The target is a bacterial protein containing a polymerase beta nucleotidyltransferase domain, and the sequence used here may be just one domain of it. The binding site takes in a helix near its N-terminus, a strand near its C-terminus and the adjoining loops.

Target sequence: MDIGLSLKQLNRIIEALEQFENIKKAIVFGSRAKGNHKNGSDIDIAVIAEELDFRKICQIGSRLDDLDLPYKVDIVDYNAISNKELKEHIDRVGISLFTRIDTKI

Starting nanobody: QVQLQESGGGLVQAGGSLRLSCAASGQTDLINDMGWFRQAPGKEREFVALIYFASGRTYYADSVQGRFTISRDNAETTVYLQMNSLKPEDTAVYYCAAILILQPVSSGDDDYWGQGTQVTVSS

The predicted pose of the binder on its target:
Amino acid sequence: MDIGLSLKQLNRIIEALEQFENIKKAIVFGSRAKGNHKNGSDIDIAVIAEELDFRKICQIGSRLDDLDLPYKVDIVDYNAISNKELKEHIDRVGISLFTRIDTKI
Amino acid sequence: QVQLQESGGGLVQAGGSLRLSCAASGQTDLINDMGWFRQAPGKEREFVALIYFASGRTYYADSVQGRFTISRDNAETTVYLQMNSLKPEDTAVYYCAAILILQPVSSGDDDYWGQGTQVTVSS
Repeated sequence: MDIGLSLKQLNRIIEALEQFENIKKAIVFGSRAKGNHKNGSDIDIAVIAEELDFRKICQIGSRLDDLDLPYKVDIVDYNAISNKELKEHIDRVGISLFTRIDTKI
Repeated sequence: QVQLQESGGGLVQAGGSLRLSCAASGQTDLINDMGWFRQAPGKEREFVALIYFASGRTYYADSVQGRFTISRDNAETTVYLQMNSLKPEDTAVYYCAAILILQPVSSGDDDYWGQGTQVTVSS
């Protein structure tokens, strides 16, 4: 599975997201999940989390911006998505970055 | 895909120690974290311990905190659970689990499980 990131870049993203204990799962979607991204394309990530609000989404985005990757990382709250086509896209072509193992009971 | 193989279970008296091992093979470079769960007869499977591969951070269930230690061999994809001061209530089948990155959501879960190893703590 190739989303156009090195494993080192992926680990930096994952390590940053794991610091937010309320994030249970992170999913790449959009062009990078479909394999038709351009060089420099944004990275679209849907997060599944407990008790997300706008402030927390901004905090997550800011932490990812601090990684200084050559791409913009866009975060959406999966459970707040009202557009059925977007949810179906994520479910169909999404690529899981991580799931917290302690949610696998 | 990964395959997980547990070893090190057995019978031990209360107050004793055991060390469980979980060796991973396959796409081990995709492993994000590994952990241990346990299931006693008639009970639901419960979380025991985990280690994140990227950060090295560890987490434990309250019931084992201070008695169990999860660790990883830096050179191998093998995770250990050192279990000290064992109690009869620690008796269970212990399962190793791993979460992989870069898994298609459509193909199902991103978690992989071993077959389990029995730990029996006699009083």

Residues are numbered sequentially along each chain, not by an antibody scheme, and all mutations are in the nanobody. Every structure and every verdict on binding comes from computation, not from experiment. The starting design is the first running best.

What happens when Y52W and L102E are made together? Tyr52, in CDR2, rests against target Glu18 and hydrogen-bonds to target Arg100. Leu102, in CDR3, contacts the target's Ile3, Leu10 and Ile95 and forms a backbone hydrogen bond with its Ser96.

Result: Predicted affinity decreases, and the variant is dropped. No reliable binding pose emerges. A carboxylate among hydrophobic side chains is a plausible cause, but the bulkier tryptophan may also contribute.

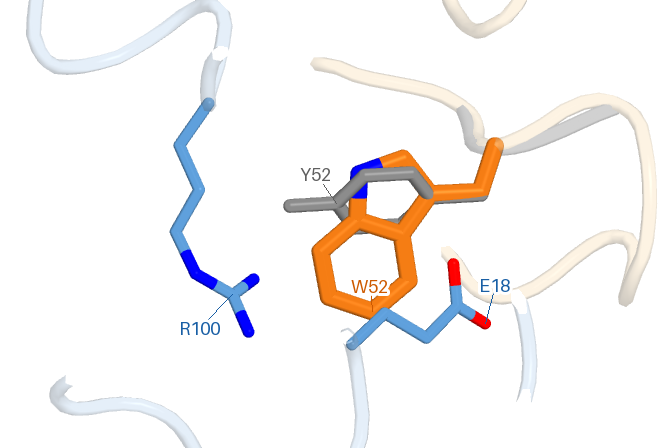
Y52W, overlaid on the earlier pose near target Glu18 and Arg100, with the old side chain gray, the new one orange and target residues blue. Throughout, dashed lines are the polar contacts of just the one model drawn; some don't hold up in repeat predictions, and the text doesn't count them.

How does V105L fare? Val105, in CDR3, lies against target Ile27, Asp91 and Gly94, and its backbone hydrogen-bonds to that glycine.

Result: The mutation is predicted to be tolerated, and the running best stands. Leucine keeps the backbone bond and the contact with target Ile27, trading target Asp91 for Ile90. There seems to be room for a larger hydrophobic group, but no reward for it.

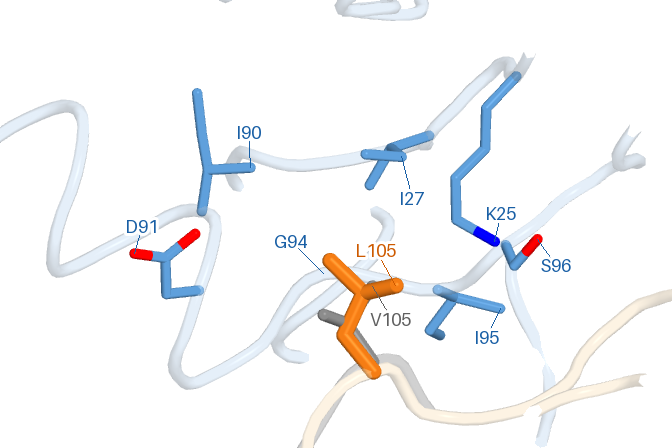
V105L among target Ile27, Ile90, Asp91 and Gly94.

What does D111F do? Asp111, in CDR3, has no consistent contact with the target.

Result: It is expected to enhance affinity and joins the running best. Phe111 settles against target Ile101, probably covering a greasy surface that aspartate could not use. This apparently outweighs some loosening elsewhere, including the contacts of binder Asp33 with target Ile101 and of binder Ile101 with target Leu97.

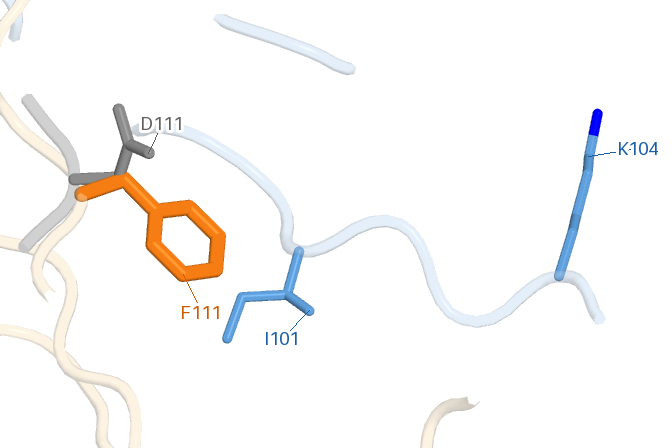
D111F beside target Ile101 and Lys104.

What is the effect of Q103T? Gln103, in CDR3, meets target Ser96 through a hydrogen bond between their backbones.

Result: Predicted affinity is essentially unchanged, so the mutation is not kept. Threonine makes the same bond, which likely explains why the side chain matters little.

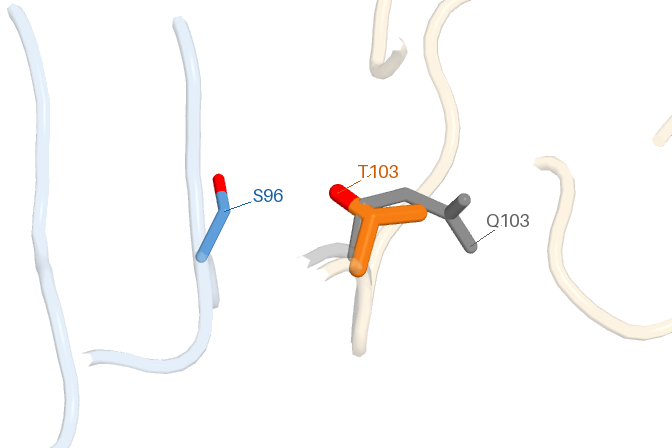
Q103T next to target Ser96.

How does Y52R compare? In the running best, Tyr52 leans on target Glu18.

Result: The variant is predicted to bind about as well and is not adopted. Arg52 sits near target Arg100, a like charge. Target Glu18 exchanges its hydrogen bond with binder Ser55 for one with binder Asn32, and binder Asp33 comes close to it. With both charges on this part of the target, attraction and repulsion may cancel.

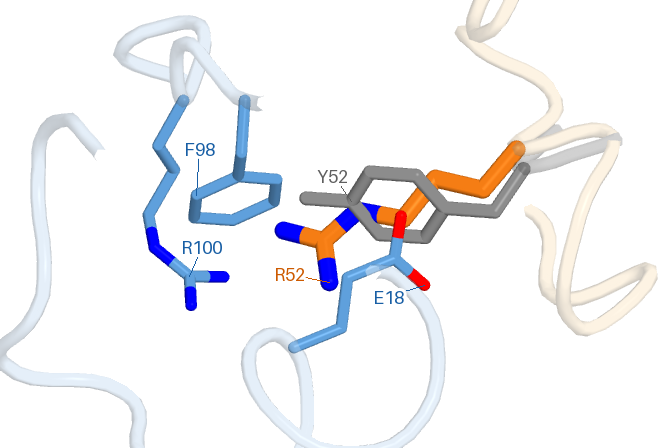
Y52R with target Glu18, Phe98 and Arg100.

What follows from D33Y? Asp33, in CDR1, only grazes target Ile101.

Result: No real change in affinity is expected, and Asp33 stays. The tyrosine contacts target Ile101 and hydrogen-bonds to the backbone of target Thr99 and Ile101. However, binder Ile99 loses its hold on those same residues, so the ring may simply replace one set of contacts with another.

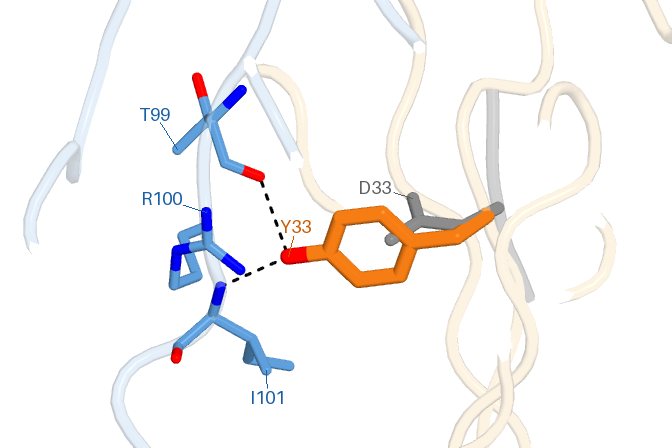
D33Y alongside target Thr99, Arg100 and Ile101.

What about Q103R with V105Y? Gln103 bonds to the backbone of target Ser96. Val105 bonds to the backbone of target Gly94 and now touches target Ile27 and Ser96 as well.

Result: The pair is predicted to be tolerated but is not carried forward. Both backbone bonds survive, and Tyr105 reaches target Lys25, Ile48 and Asp91 while still touching Ile27. The preserved backbone pairing may matter more than the extra reach, though opposing effects of the two mutations cannot be excluded.

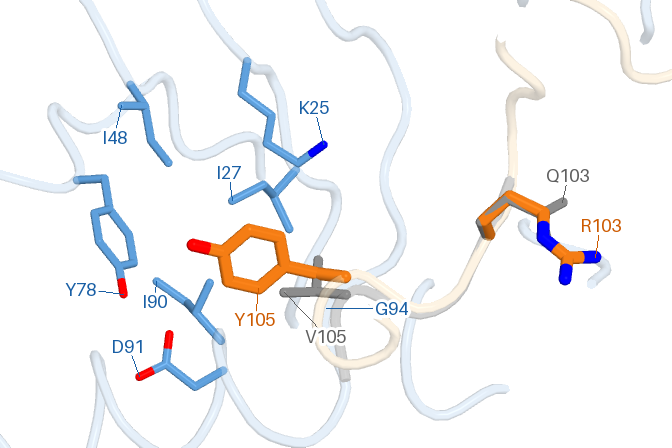
V105Y and Q103R, with target residues including Lys25, Ile27, Ile48, Asp91 and Gly94.

How does N32H fare? Asn32, in CDR1, sits against Ile14 of the target helix.

Result: Predicted affinity holds steady, and the running best is unchanged. Histidine keeps that contact and adds target Phe98, and binder Asp29 meets target Leu7. Binder Ile99 slips off target Thr99, perhaps offsetting the gains.

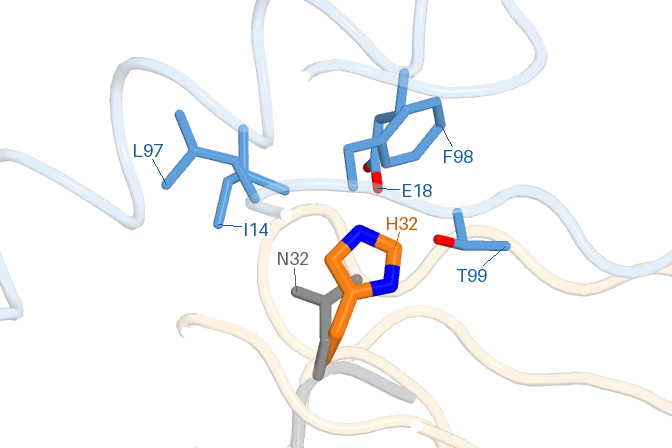
N32H near target Ile14 and Phe98.

What does V105D do? Val105 still lies against target Ile27 and Ser96, with its backbone bonded to target Gly94.

Result: This mutation is predicted to be severely damaging and is discarded. The complex can no longer be modelled with confidence. Since leucine and tyrosine both fit here, the likely problem is charge: aspartate would have to shed water beside target Ile27, close to the acidic target Asp91.

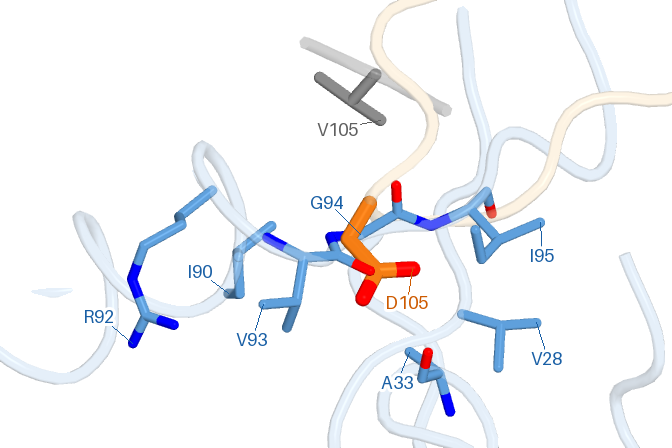
V105D, overlaid on the earlier pose, with target residues including Ile90, Gly94 and Ile95.

What happens with L50D and Y59F, both in CDR2? Leu50 contacts target Ile101, while Tyr59 only brushes target Glu18.

Result: Together they are expected to reduce affinity, and neither is kept. Asp50 remains against target Ile101, and Phe59 lightly touches target Arg100. Pressing a charge against isoleucine is probably costly, but the loss of the tyrosine hydroxyl is not tested separately.

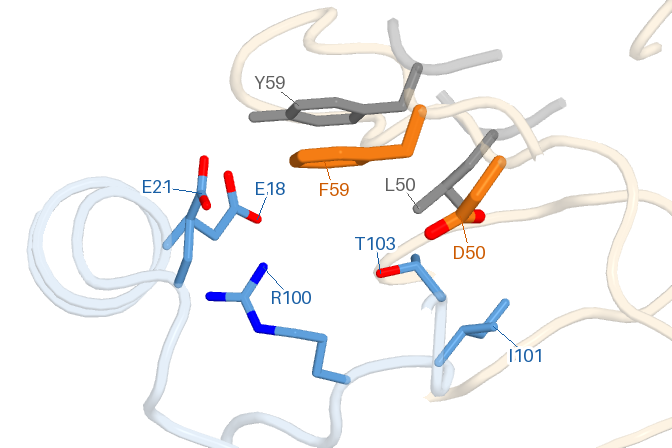
L50D and Y59F with target Glu18, Arg100 and Ile101.

What is the effect of D33N? Asp33 has just its marginal contact with target Ile101.

Result: The change is predicted to be neutral and is set aside. Asparagine makes only faint contact with target Thr99 and Ile101, suggesting that removing the charge achieves little by itself.

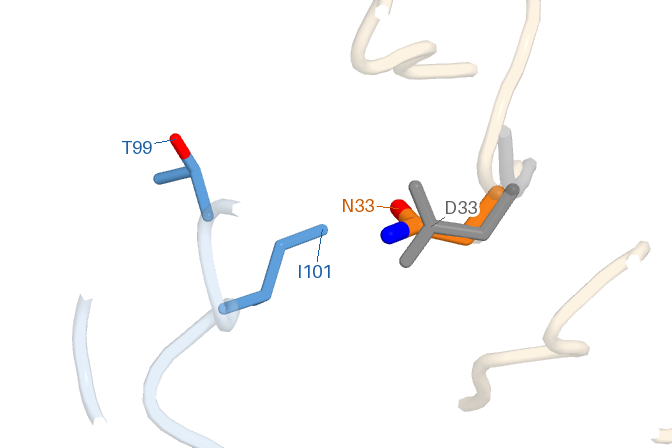
D33N near target Thr99 and Ile101.

How does L50F compare? Leu50 is one of several binder side chains gathered around target Ile101.

Result: Predicted affinity falls, so leucine stays. Phe50 still touches target Ile101, and binder Tyr52 joins it, but the binder's framework residue Phe37 loses that contact. The ring may crowd the cluster. Taken with the aspartate variant, this suggests that both size and hydrophobicity count here.

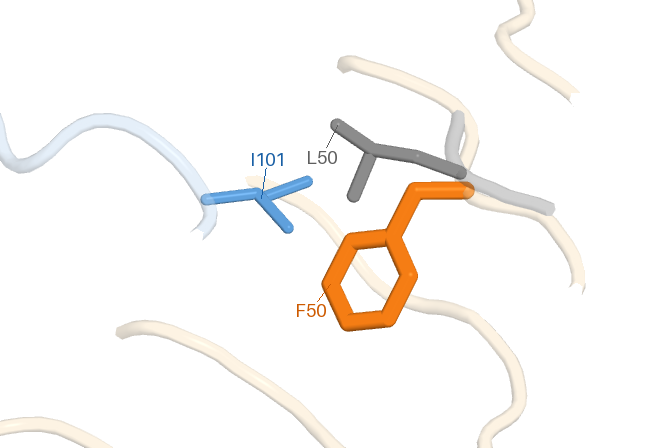
L50F against target Ile101.

What follows from N32Q? Asn32 rests on target Ile14.

Result: The mutation is predicted to be advantageous and enters the running best. Gln32 leaves target Ile14, lies against target Phe98 and hydrogen-bonds to the backbone of target Thr99. The extra methylene appears to bring the amide within reach of the strand. Histidine also touched that phenylalanine without benefit, which points to the hydrogen bond as the useful part.

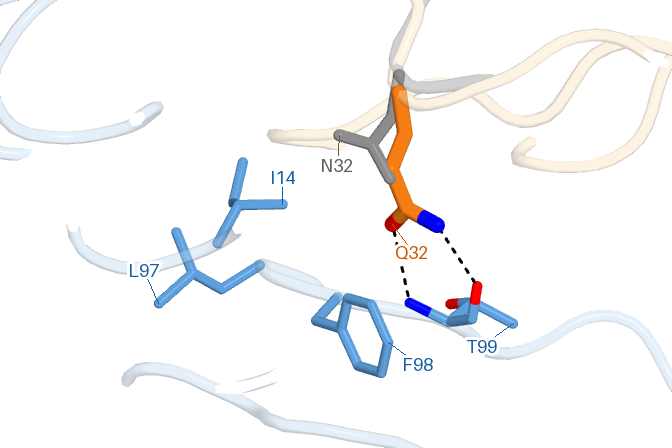
N32Q with target Ile14, Phe98 and Thr99.

What happens when D33V is combined with Q103T? Asp33 skims target Thr99 and Ile101, and Gln103 has its backbone bond to target Ser96.

Result: Predicted affinity increases, and both mutations are carried forward. Val33 nestles against target Ile101, while Thr103 preserves the backbone bond. Binder Tyr52 switches its hydrogen bond from target Arg100 to the backbone of target Ile101, and binder Ile101 gains contact with target Leu10. A compact hydrophobic residue at 33 is a reasonable explanation, since Q103T was neutral earlier, but neither mutation is tested alone in this background.

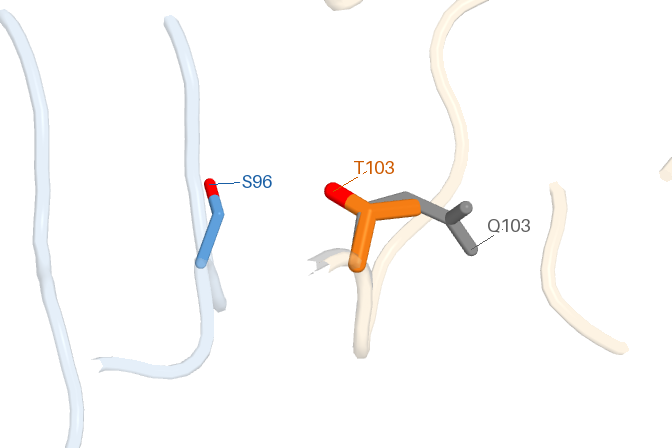
Q103T, one mutation of this pair, beside target Ser96.

How does P104L fare? Pro104, in CDR3, touches target Met1.

Result: Affinity is expected to stay about the same, and proline is retained. Leucine keeps target Met1 and adds target Val93. The extra contact may be balanced by the loss of proline's rigidity.

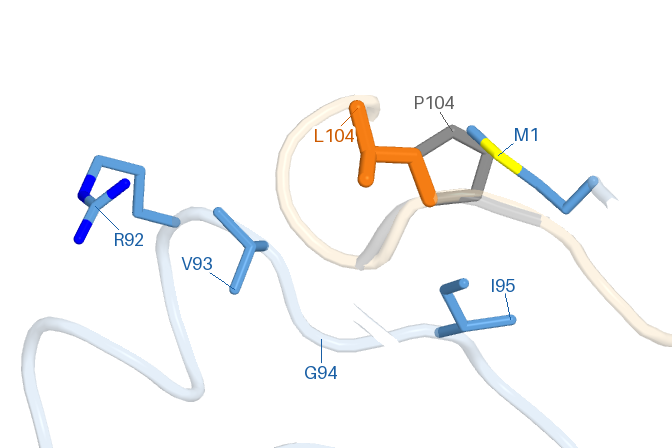
P104L near target Met1 and Val93.

What does Q32T do? Gln32 lies on target Phe98 and hydrogen-bonds to the backbone of target Thr99.

Result: It is expected to reduce affinity sharply, and glutamine stays. Thr32 loses both interactions and only grazes target Ile14. Binder Tyr52 also loses its bond to the backbone of target Ile101, and new contacts elsewhere do not compensate. Threonine is probably too short to reach the strand.

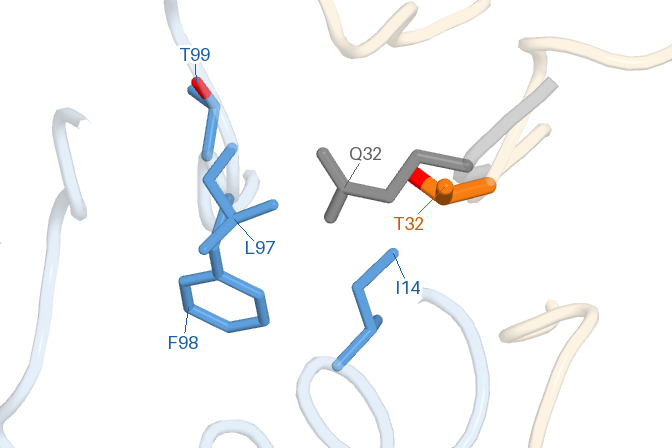
Q32T with target Ile14, Phe98 and Thr99.

The best design overall carries N32Q, D33V, Q103T and D111F. Its predicted binding is far better than that of the starting nanobody, and its interface is modelled with confidence.

Final sequence: QVQLQESGGGLVQAGGSLRLSCAASGQTDLIQVMGWFRQAPGKEREFVALIYFASGRTYYADSVQGRFTISRDNAETTVYLQMNSLKPEDTAVYYCAAILILTPVSSGDDFYWGQGTQVTVSS

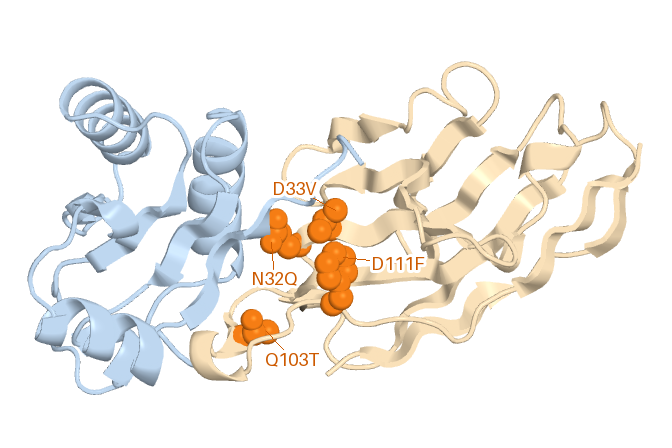
The final complex, with the target pale blue, the binder pale orange and the side chains that differ from the start as orange spheres.

What, then, does this target want from a binder? The predictions favor a CDR3 whose backbone pairs with target Gly94 and Ser96, held by hydrophobic side chains: binder Ile101 and Leu102 against the patch of target Ile3, Leu10, Ile14 and Ile95, and an uncharged, largely nonpolar residue at binder position 105 against target Ile27. Binder positions 103 and 104 accept the substitutions tried.

They also favor a well-fitted hydrophobic cluster around target Ile101, supplied by the binder's Val33, Leu50, Ile99 and Phe111. Binder position 32 does best with glutamine, long enough to hydrogen-bond to the backbone of target Thr99. The predictions disfavor threonine there, phenylalanine at binder position 50 and aspartate at 105. Acidic residues at binder positions 50 and 102 also look risky, although each was tried only alongside another mutation.